The target was a DNA-binding MarR family transcriptional regulator from Paenibacillus: MNTENDADALALIRAFRQLRHINWRGQHAIEGYTPGETMLLFCVRRSQQDNPRGLKPSEISQHMRIATPSVTQLVNLLVARGALARAADPTDRRAVRITLTGEGERVTELAHQAMRQGLEGLMQHLGHDRARLLVDLLEDVFQYYSAQAAADTDAPFCESGAPDPKPSE

The starting design was a 74-residue minibinder: SKLSSFLSKMAKSFNSMKFVQDAFIDLFSGGGDNEEDERLGKIAFLLFFIIFFDEKFEDEIDEIEEEYEEEEDD

Here is the predicted structure of the unmutated complex.
Amino acid sequence: MNTENDADALALIRAFRQLRHINWRGQHAIEGYTPGETMLLFCVRRSQQDNPRGLKPSEISQHMRIATPSVTQLVNLLVARGALARAADPTDRRAVRITLTGEGERVTELAHQAMRQGLEGLMQHLGHDRARLLVDLLEDVFQYYSAQAAADTDAPFCESGAPDPKPSE
Amino acid sequence: SKLSSFLSKMAKSFNSMKFVQDAFIDLFSGGGDNEEDERLGKIAFLLFFIIFFDEKFEDEIDEIEEEYEEEEDD
């Protein structure tokens, strides 16, 4: 049975979809990289601080909550662009580990600077109090619905091919 | 409901991506304790996650919106 929470929840989904119409990617993200590609690059970069050998595709799948075939497609694109590299896993001959290249380091740093510049302008517009409230409210929303999902125990995976249907180039 | 199930799926995905969230936070803060830089990292992750999740589940979201078409978009 639907509750009045369904109307509020639908309004939330519609608000999230409106964020897609903002020309965020062209001004504040890595030029020519999708949000999924960017998140994957940051994931690999972060992991190498603790594990210089890199990540298996299955570990990336767990971190990003997307199916392993989709990870493989993203990694193929990013290796082809020179941002990632594959290395053999010495303990499992069928496994590879994914590492960030020097080009990947350069690209992630450029993305960081672009995102910082754009977000600082947004935070100045909102003001500190409203920006803090925005983060707190969104985290609270996600915590609320995640607590309901804990009774079900399964996490969703993305099953489509590449996470972005229009990769650069 | 399909709507409630979808929101739970989105929220579960968001909260299970703690490693990626930390990657954004650490990138912005440089591993320090500057609250403003950590907040920028959190917001950057939120924006990327919302766009990423919407793109991956566009067809399901369209189906949900069609079920509620009698309530017009604002």

The site spanned several target helices. Its nonpolar surface included Phe16, Leu19, Met39, Phe42, Met115, Leu119 and Phe142, with arginines at 17, 20, 46 and 116. The binder laid two helices across it, and each round of mutation began from the best design so far, the incumbent. All structures and outcomes here were computed, and none was verified by experiment.

Round 1 combined L27P, F48W, I61K and E65R. Benchmarked against the starting design, the variant ranked far lower for predicted binding. Proline, a poor fit within a helix, lost the contacts Leu27 had made with target Phe42 and Arg45. Trp48 hydrogen-bonded to the backbone of target Pro35 but gave up Thr38 and Met115. The new Lys61 and Arg65 both left target Arg17, which also lost its salt bridges to binder Asp54 and Asp62. Charge repulsion plausibly contributed, though no mutation was isolated.

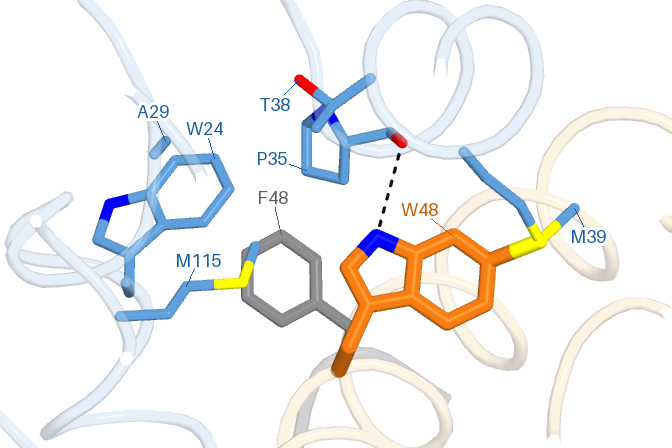
F48W near target Pro35, Thr38, Met39 and Met115, with the old side chain gray, the new one orange and target residues blue. Each close-up shows one of several predicted models, with close polar atoms joined by dashes; the text counts only contacts that most of the models share.

Round 2 made F48L alone, and predicted binding improved. On the second helix, leucine kept the phenylalanine's contacts with target Pro35, Thr38 and Met39 and traded Met115 for Trp24. Elsewhere, binder Leu7 reached target Leu12, and binder Ile43 reached target Leu119. A smaller nonpolar side chain may have let the helices settle more closely. This variant became the incumbent.

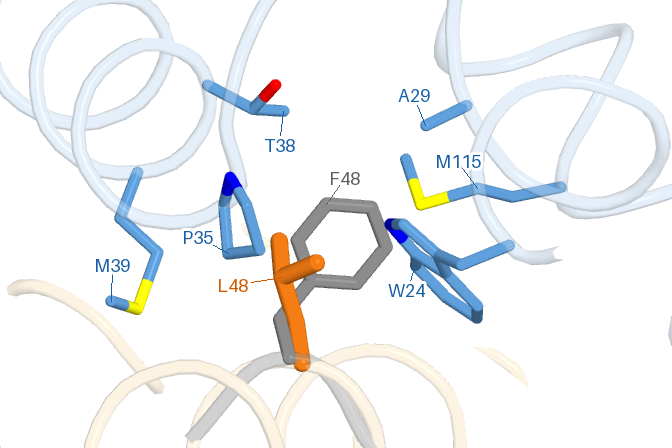
F48L among target Trp24, Pro35, Thr38, Met39 and Met115.

With A11Y, M17Y, L46F and I50L in round 3, the binder was expected to bind far less tightly. Tyr11 lost target Phe142 and Ser146 while reaching Ala149. Tyr17 hydrogen-bonded to the backbone of target Met64 but left Met39. Phe46 added target Phe16, and Leu50 lost target Leu19. Three side chains had grown at once, so crowding was a reasonable suspect.

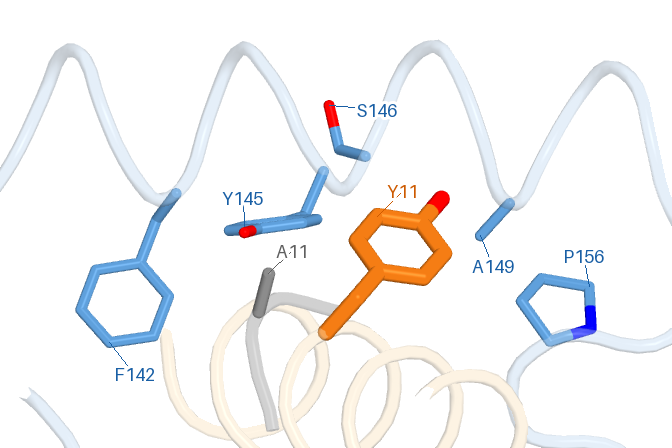
A11Y beside target Phe142, Tyr145, Ser146 and Ala149.

Round 4 brought F14Y, L27Y, L47F and D54T, which appeared to leave predicted affinity higher. Tyr27, on the first helix, kept target Phe42 and His112, added Arg45 and Thr108, and hydrogen-bonded to Glu109. Phe47, on the second, extended beyond target Leu19 and Trp24 to Ile22, Leu119 and Leu122. Tyr14 stayed on target Phe142, while Thr54 surrendered the salt bridges to target Arg17 and Arg20. Binder Gln21 also gained a hydrogen bond to target Glu139. Fuller packing at 27 and 47 offered a likely explanation, but the credit belonged to the group, which passed into the new incumbent.

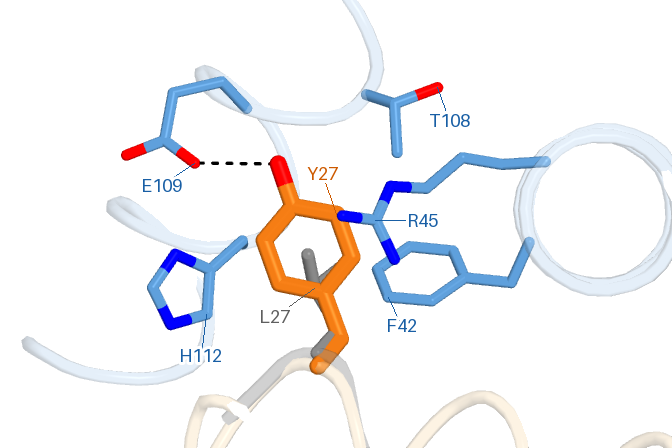
L27Y with target Phe42, Arg45, Thr108, Glu109 and His112.

In round 5, L46I ranked about equally with the incumbent for predicted binding. Leucine had rested against target Leu138 and Phe142, whereas the β-branched isoleucine only grazed them. Close packing here seemed dispensable. As with any tie, the incumbent stayed.

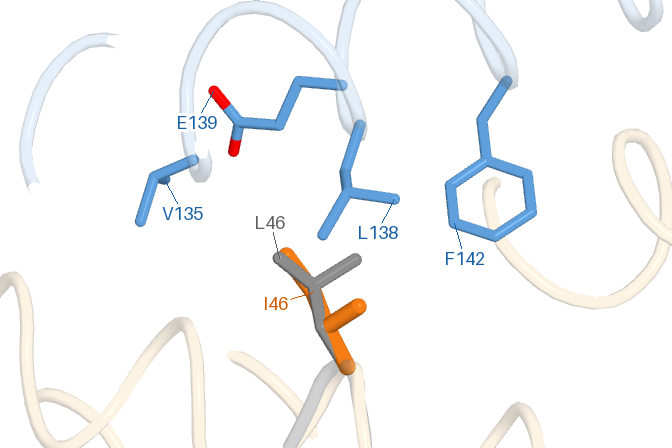
L46I near target Val135, Leu138, Glu139 and Phe142.

With F19H in round 6, modelled binding held roughly steady. Phenylalanine had covered target Cys43, Arg46, Ser47 and His63. The smaller, more polar ring kept His63 and hydrogen-bonded to Ser47, perhaps offsetting the lost packing.

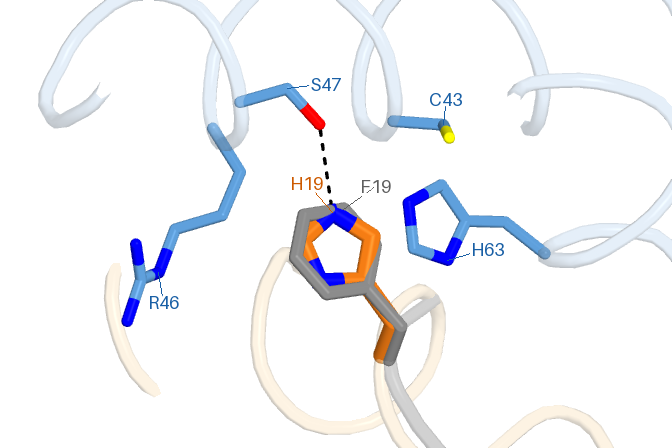
F19H beside target Cys43, Arg46, Ser47 and His63.

Round 7 joined L3D, K12N, F19W and I51L, and the binder was expected to bind less tightly. Asp3 lost target Leu10 and placed a negative charge near target Asp6. Asn12 gained a hydrogen bond to target Ser146, Trp19 kept the phenylalanine's partners, and Leu51 added target Trp24. The like-charge pairing was the most visible liability, although binder Val20 and Ala23 also slipped from target Met39 and Phe42, respectively.

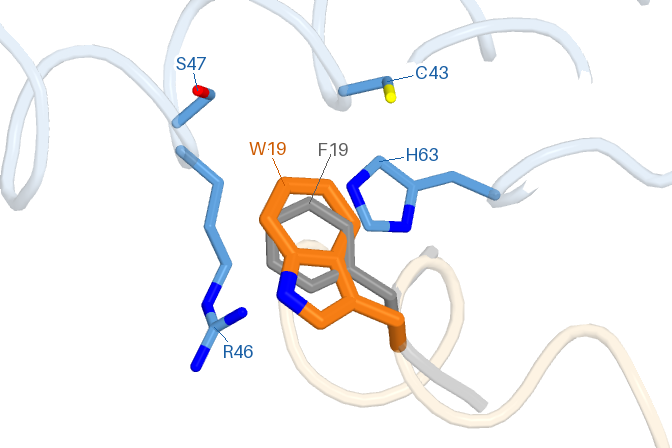
F19W beside target Cys43, Arg46, Ser47 and His63.

Round 8 introduced M10Q, N15R, F28V and I51Y, which seemed to leave computed affinity far lower. Met10 had lain against target Phe16 and Phe142, but glutamine found no lasting partner. Val28 fell short of target Met115 and lost the backbone hydrogen bond to Arg116. Arg15 preserved a hydrogen bond to target Ser146, and Tyr51 added one to target Asn23. The new polar contact apparently could not repay the lost nonpolar packing.

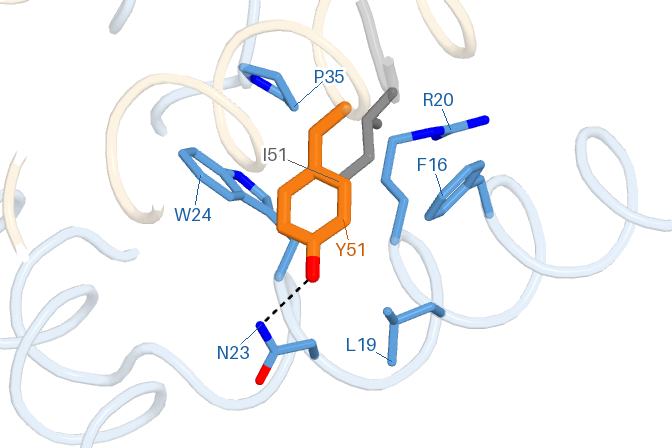
I51Y among target Leu19, Arg20, Asn23, Trp24 and Pro35.

Round 9 tested the reversion Y14F, which ranked about level with the incumbent for predicted binding. Either ring lay against target Phe142, and the hydrogen bond from binder Gln21 to target Glu139 vanished at no clear cost. The hydroxyl was therefore unlikely to explain the gain in round 4.

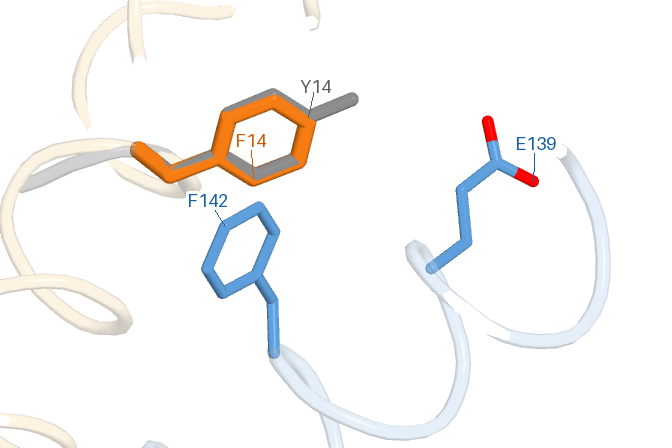
Y14F near target Glu139 and Phe142.

With L7Q, F19D, Y68R and E69R in round 10, predicted binding weakened sharply. Gln7 hydrogen-bonded to target Tyr145 but abandoned Ala9, Leu12 and Ile13. Asp19 retained only target His63. Arg68 sat close to the like-charged target Arg14, and Arg69 lost the salt bridge that glutamate had made with it. Stripped packing and mismatched charge could each have contributed.

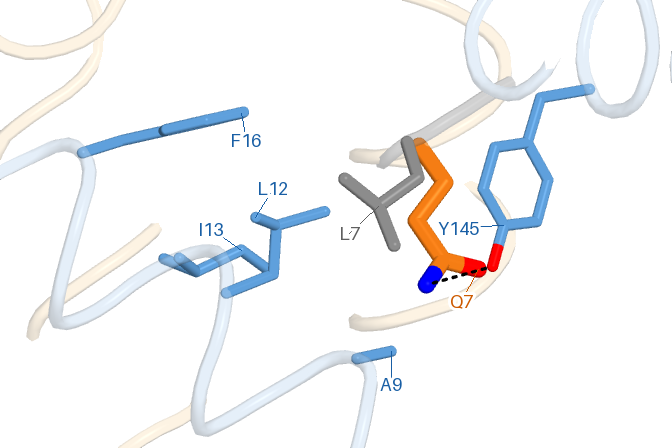
L7Q with target Ala9, Leu12, Ile13 and Tyr145.

Given Y27H in round 11, the binder was expected to bind about as tightly. Histidine lost target Thr108 but still met Phe42, Arg45 and His112, and it hydrogen-bonded to Arg45 and Glu109. A ring with polar atoms seemed to suit this mixed surface in either form.

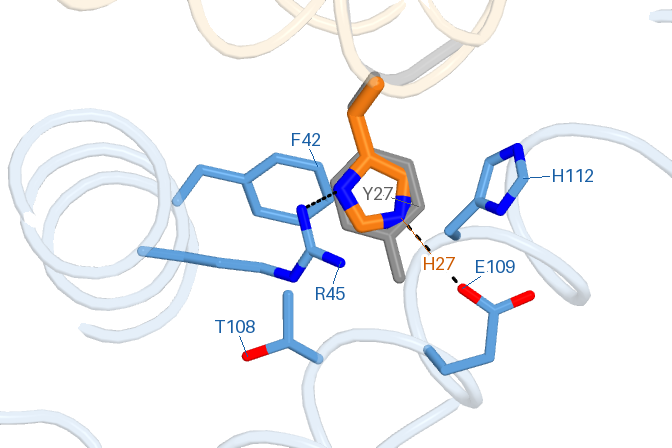
Y27H with target Phe42, Arg45, Thr108, Glu109 and His112.

Round 12 made E67A, which appeared to leave predicted affinity where it was. Neither side chain, late in the second helix, held a persistent contact with the target, so there was probably little to lose.

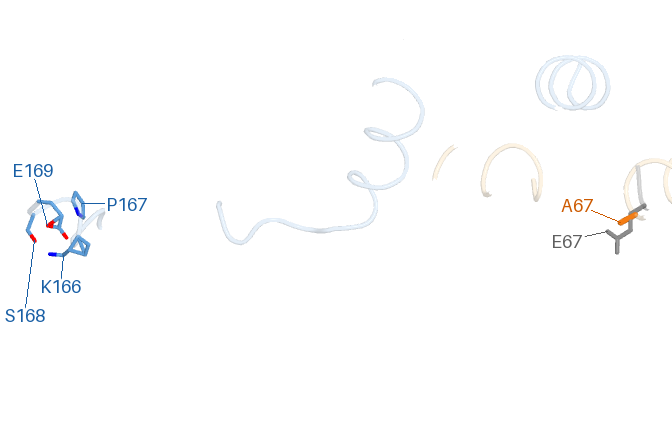
E67A with target Lys166, Pro167, Ser168 and Glu169.

Round 13 combined A11E, D26Q, L40Q and E58A. Against the incumbent, the variant ranked lower for predicted binding. Glu11 kept alanine's neighbors and hydrogen-bonded to target Ser146, but set a charge against Phe142 and Tyr145. Gln26 reduced a salt bridge with target Arg46 to a hydrogen bond. Gln40 bonded to target Arg116 but left Leu119 and Glu120, and Ala58 forfeited salt bridges to target Arg17 and Arg20. The cost may have been spread among them.

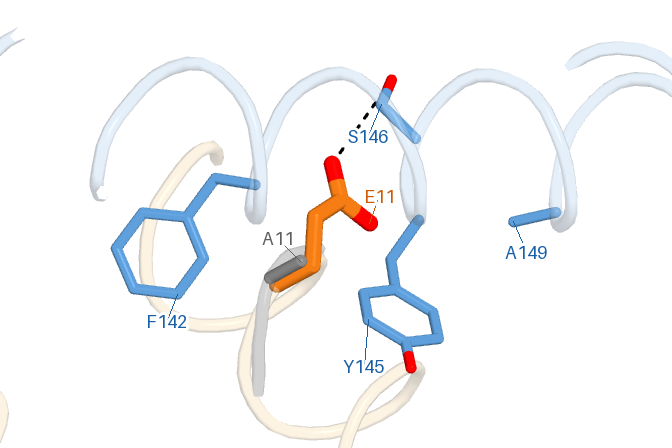
A11E beside target Phe142, Tyr145, Ser146 and Ala149.

With F28Y in round 14, computed binding was essentially unchanged. Tyrosine kept target His112 and Arg116, including the backbone hydrogen bond that valine had lost. Both it and binder Phe24 parted from target Met115, a loss that was apparently tolerable.

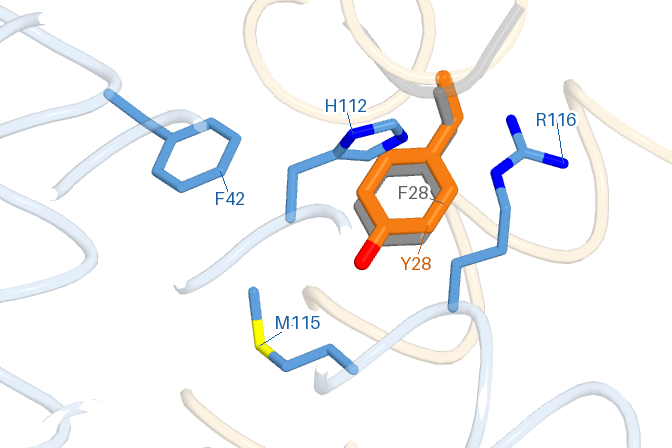
F28Y near target His112, Met115 and Arg116.

With K12L, L46K, K56R and Y68N in round 15, the binder was expected to bind about as tightly as before. Leu12 reached target Ala149, Arg56 settled against target Ile66, and Asn68 kept target Leu10 but lost Asp6. Lys46 left target Phe142, stayed on Leu138 and formed a salt bridge with Glu139. Its long carbon chain and charged tip may have suited this border between nonpolar and acidic surface, though gains and losses could have cancelled.

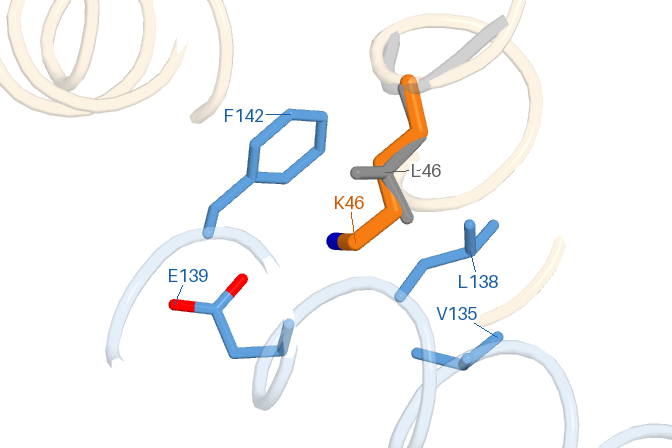
L46K near target Val135, Leu138, Glu139 and Phe142.

In round 16, D37T seemed to leave modelled affinity much the same. Aspartate, early in the second helix, had formed a salt bridge with target Arg116, which threonine merely brushed. That ion pair apparently contributed little.

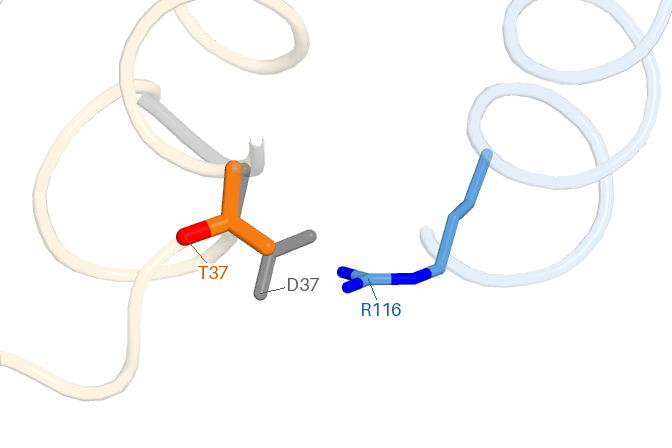
D37T beside target Arg116.

Round 17 made S13D, which ranked about equally with the incumbent for predicted binding. Serine, on the first helix, had scarcely reached target Arg65, whereas aspartate formed a salt bridge with it. The cost of taking both charges out of water may have offset their attraction.

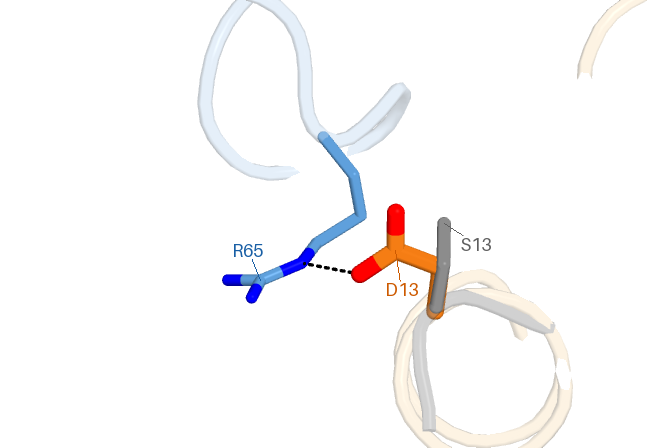
S13D beside target Arg65.

The best design overall was thus the incumbent from round 4, carrying F14Y, L27Y, L47F, F48L and D54T. It ranked far above the starting design for predicted binding, and its interface was modelled with confidence: SKLSSFLSKMAKSYNSMKFVQDAFIDYFSGGGDNEEDERLGKIAFLFLFIIFFTEKFEDEIDEIEEEYEEEEDD

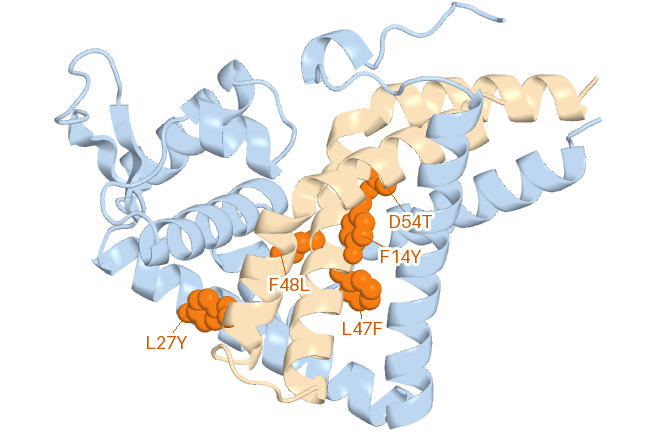
The final complex, with the target pale blue, the binder pale orange and side chains that differ from the start as orange spheres.

For this target, the predictions favored well-fitted nonpolar packing from both helices. The clearest preference was leucine over phenylalanine at binder position 48, against target Pro35, Thr38 and Met39. Phe47, reaching target Leu19, Ile22, Trp24, Leu119 and Leu122, arrived in a favorable group, as did a polar ring at 27 near target Phe42 and Glu109, where tyrosine and histidine served alike. Phenylalanine and tyrosine were interchangeable at 14 and 28, and a modest ring sufficed at 19. Binder Leu7, Met10, Ala11, Met17, Leu40 and Ile50 appeared worth keeping, though each was replaced only alongside other mutations. Positions 13, 37, 46 and 67 allowed more freedom.

The predictions also favored keeping acidic residues at binder positions 58, 62, 65 and 69, facing target Arg14, Arg17 and Arg20, although single salt bridges elsewhere mattered little. Judging from the combined mutations, they disfavored positive charge near those arginines, an acid beside target Asp6, proline at 27, bulky rings at 11 and 17, and polar replacements for the nonpolar side chains at 7, 10 and 40.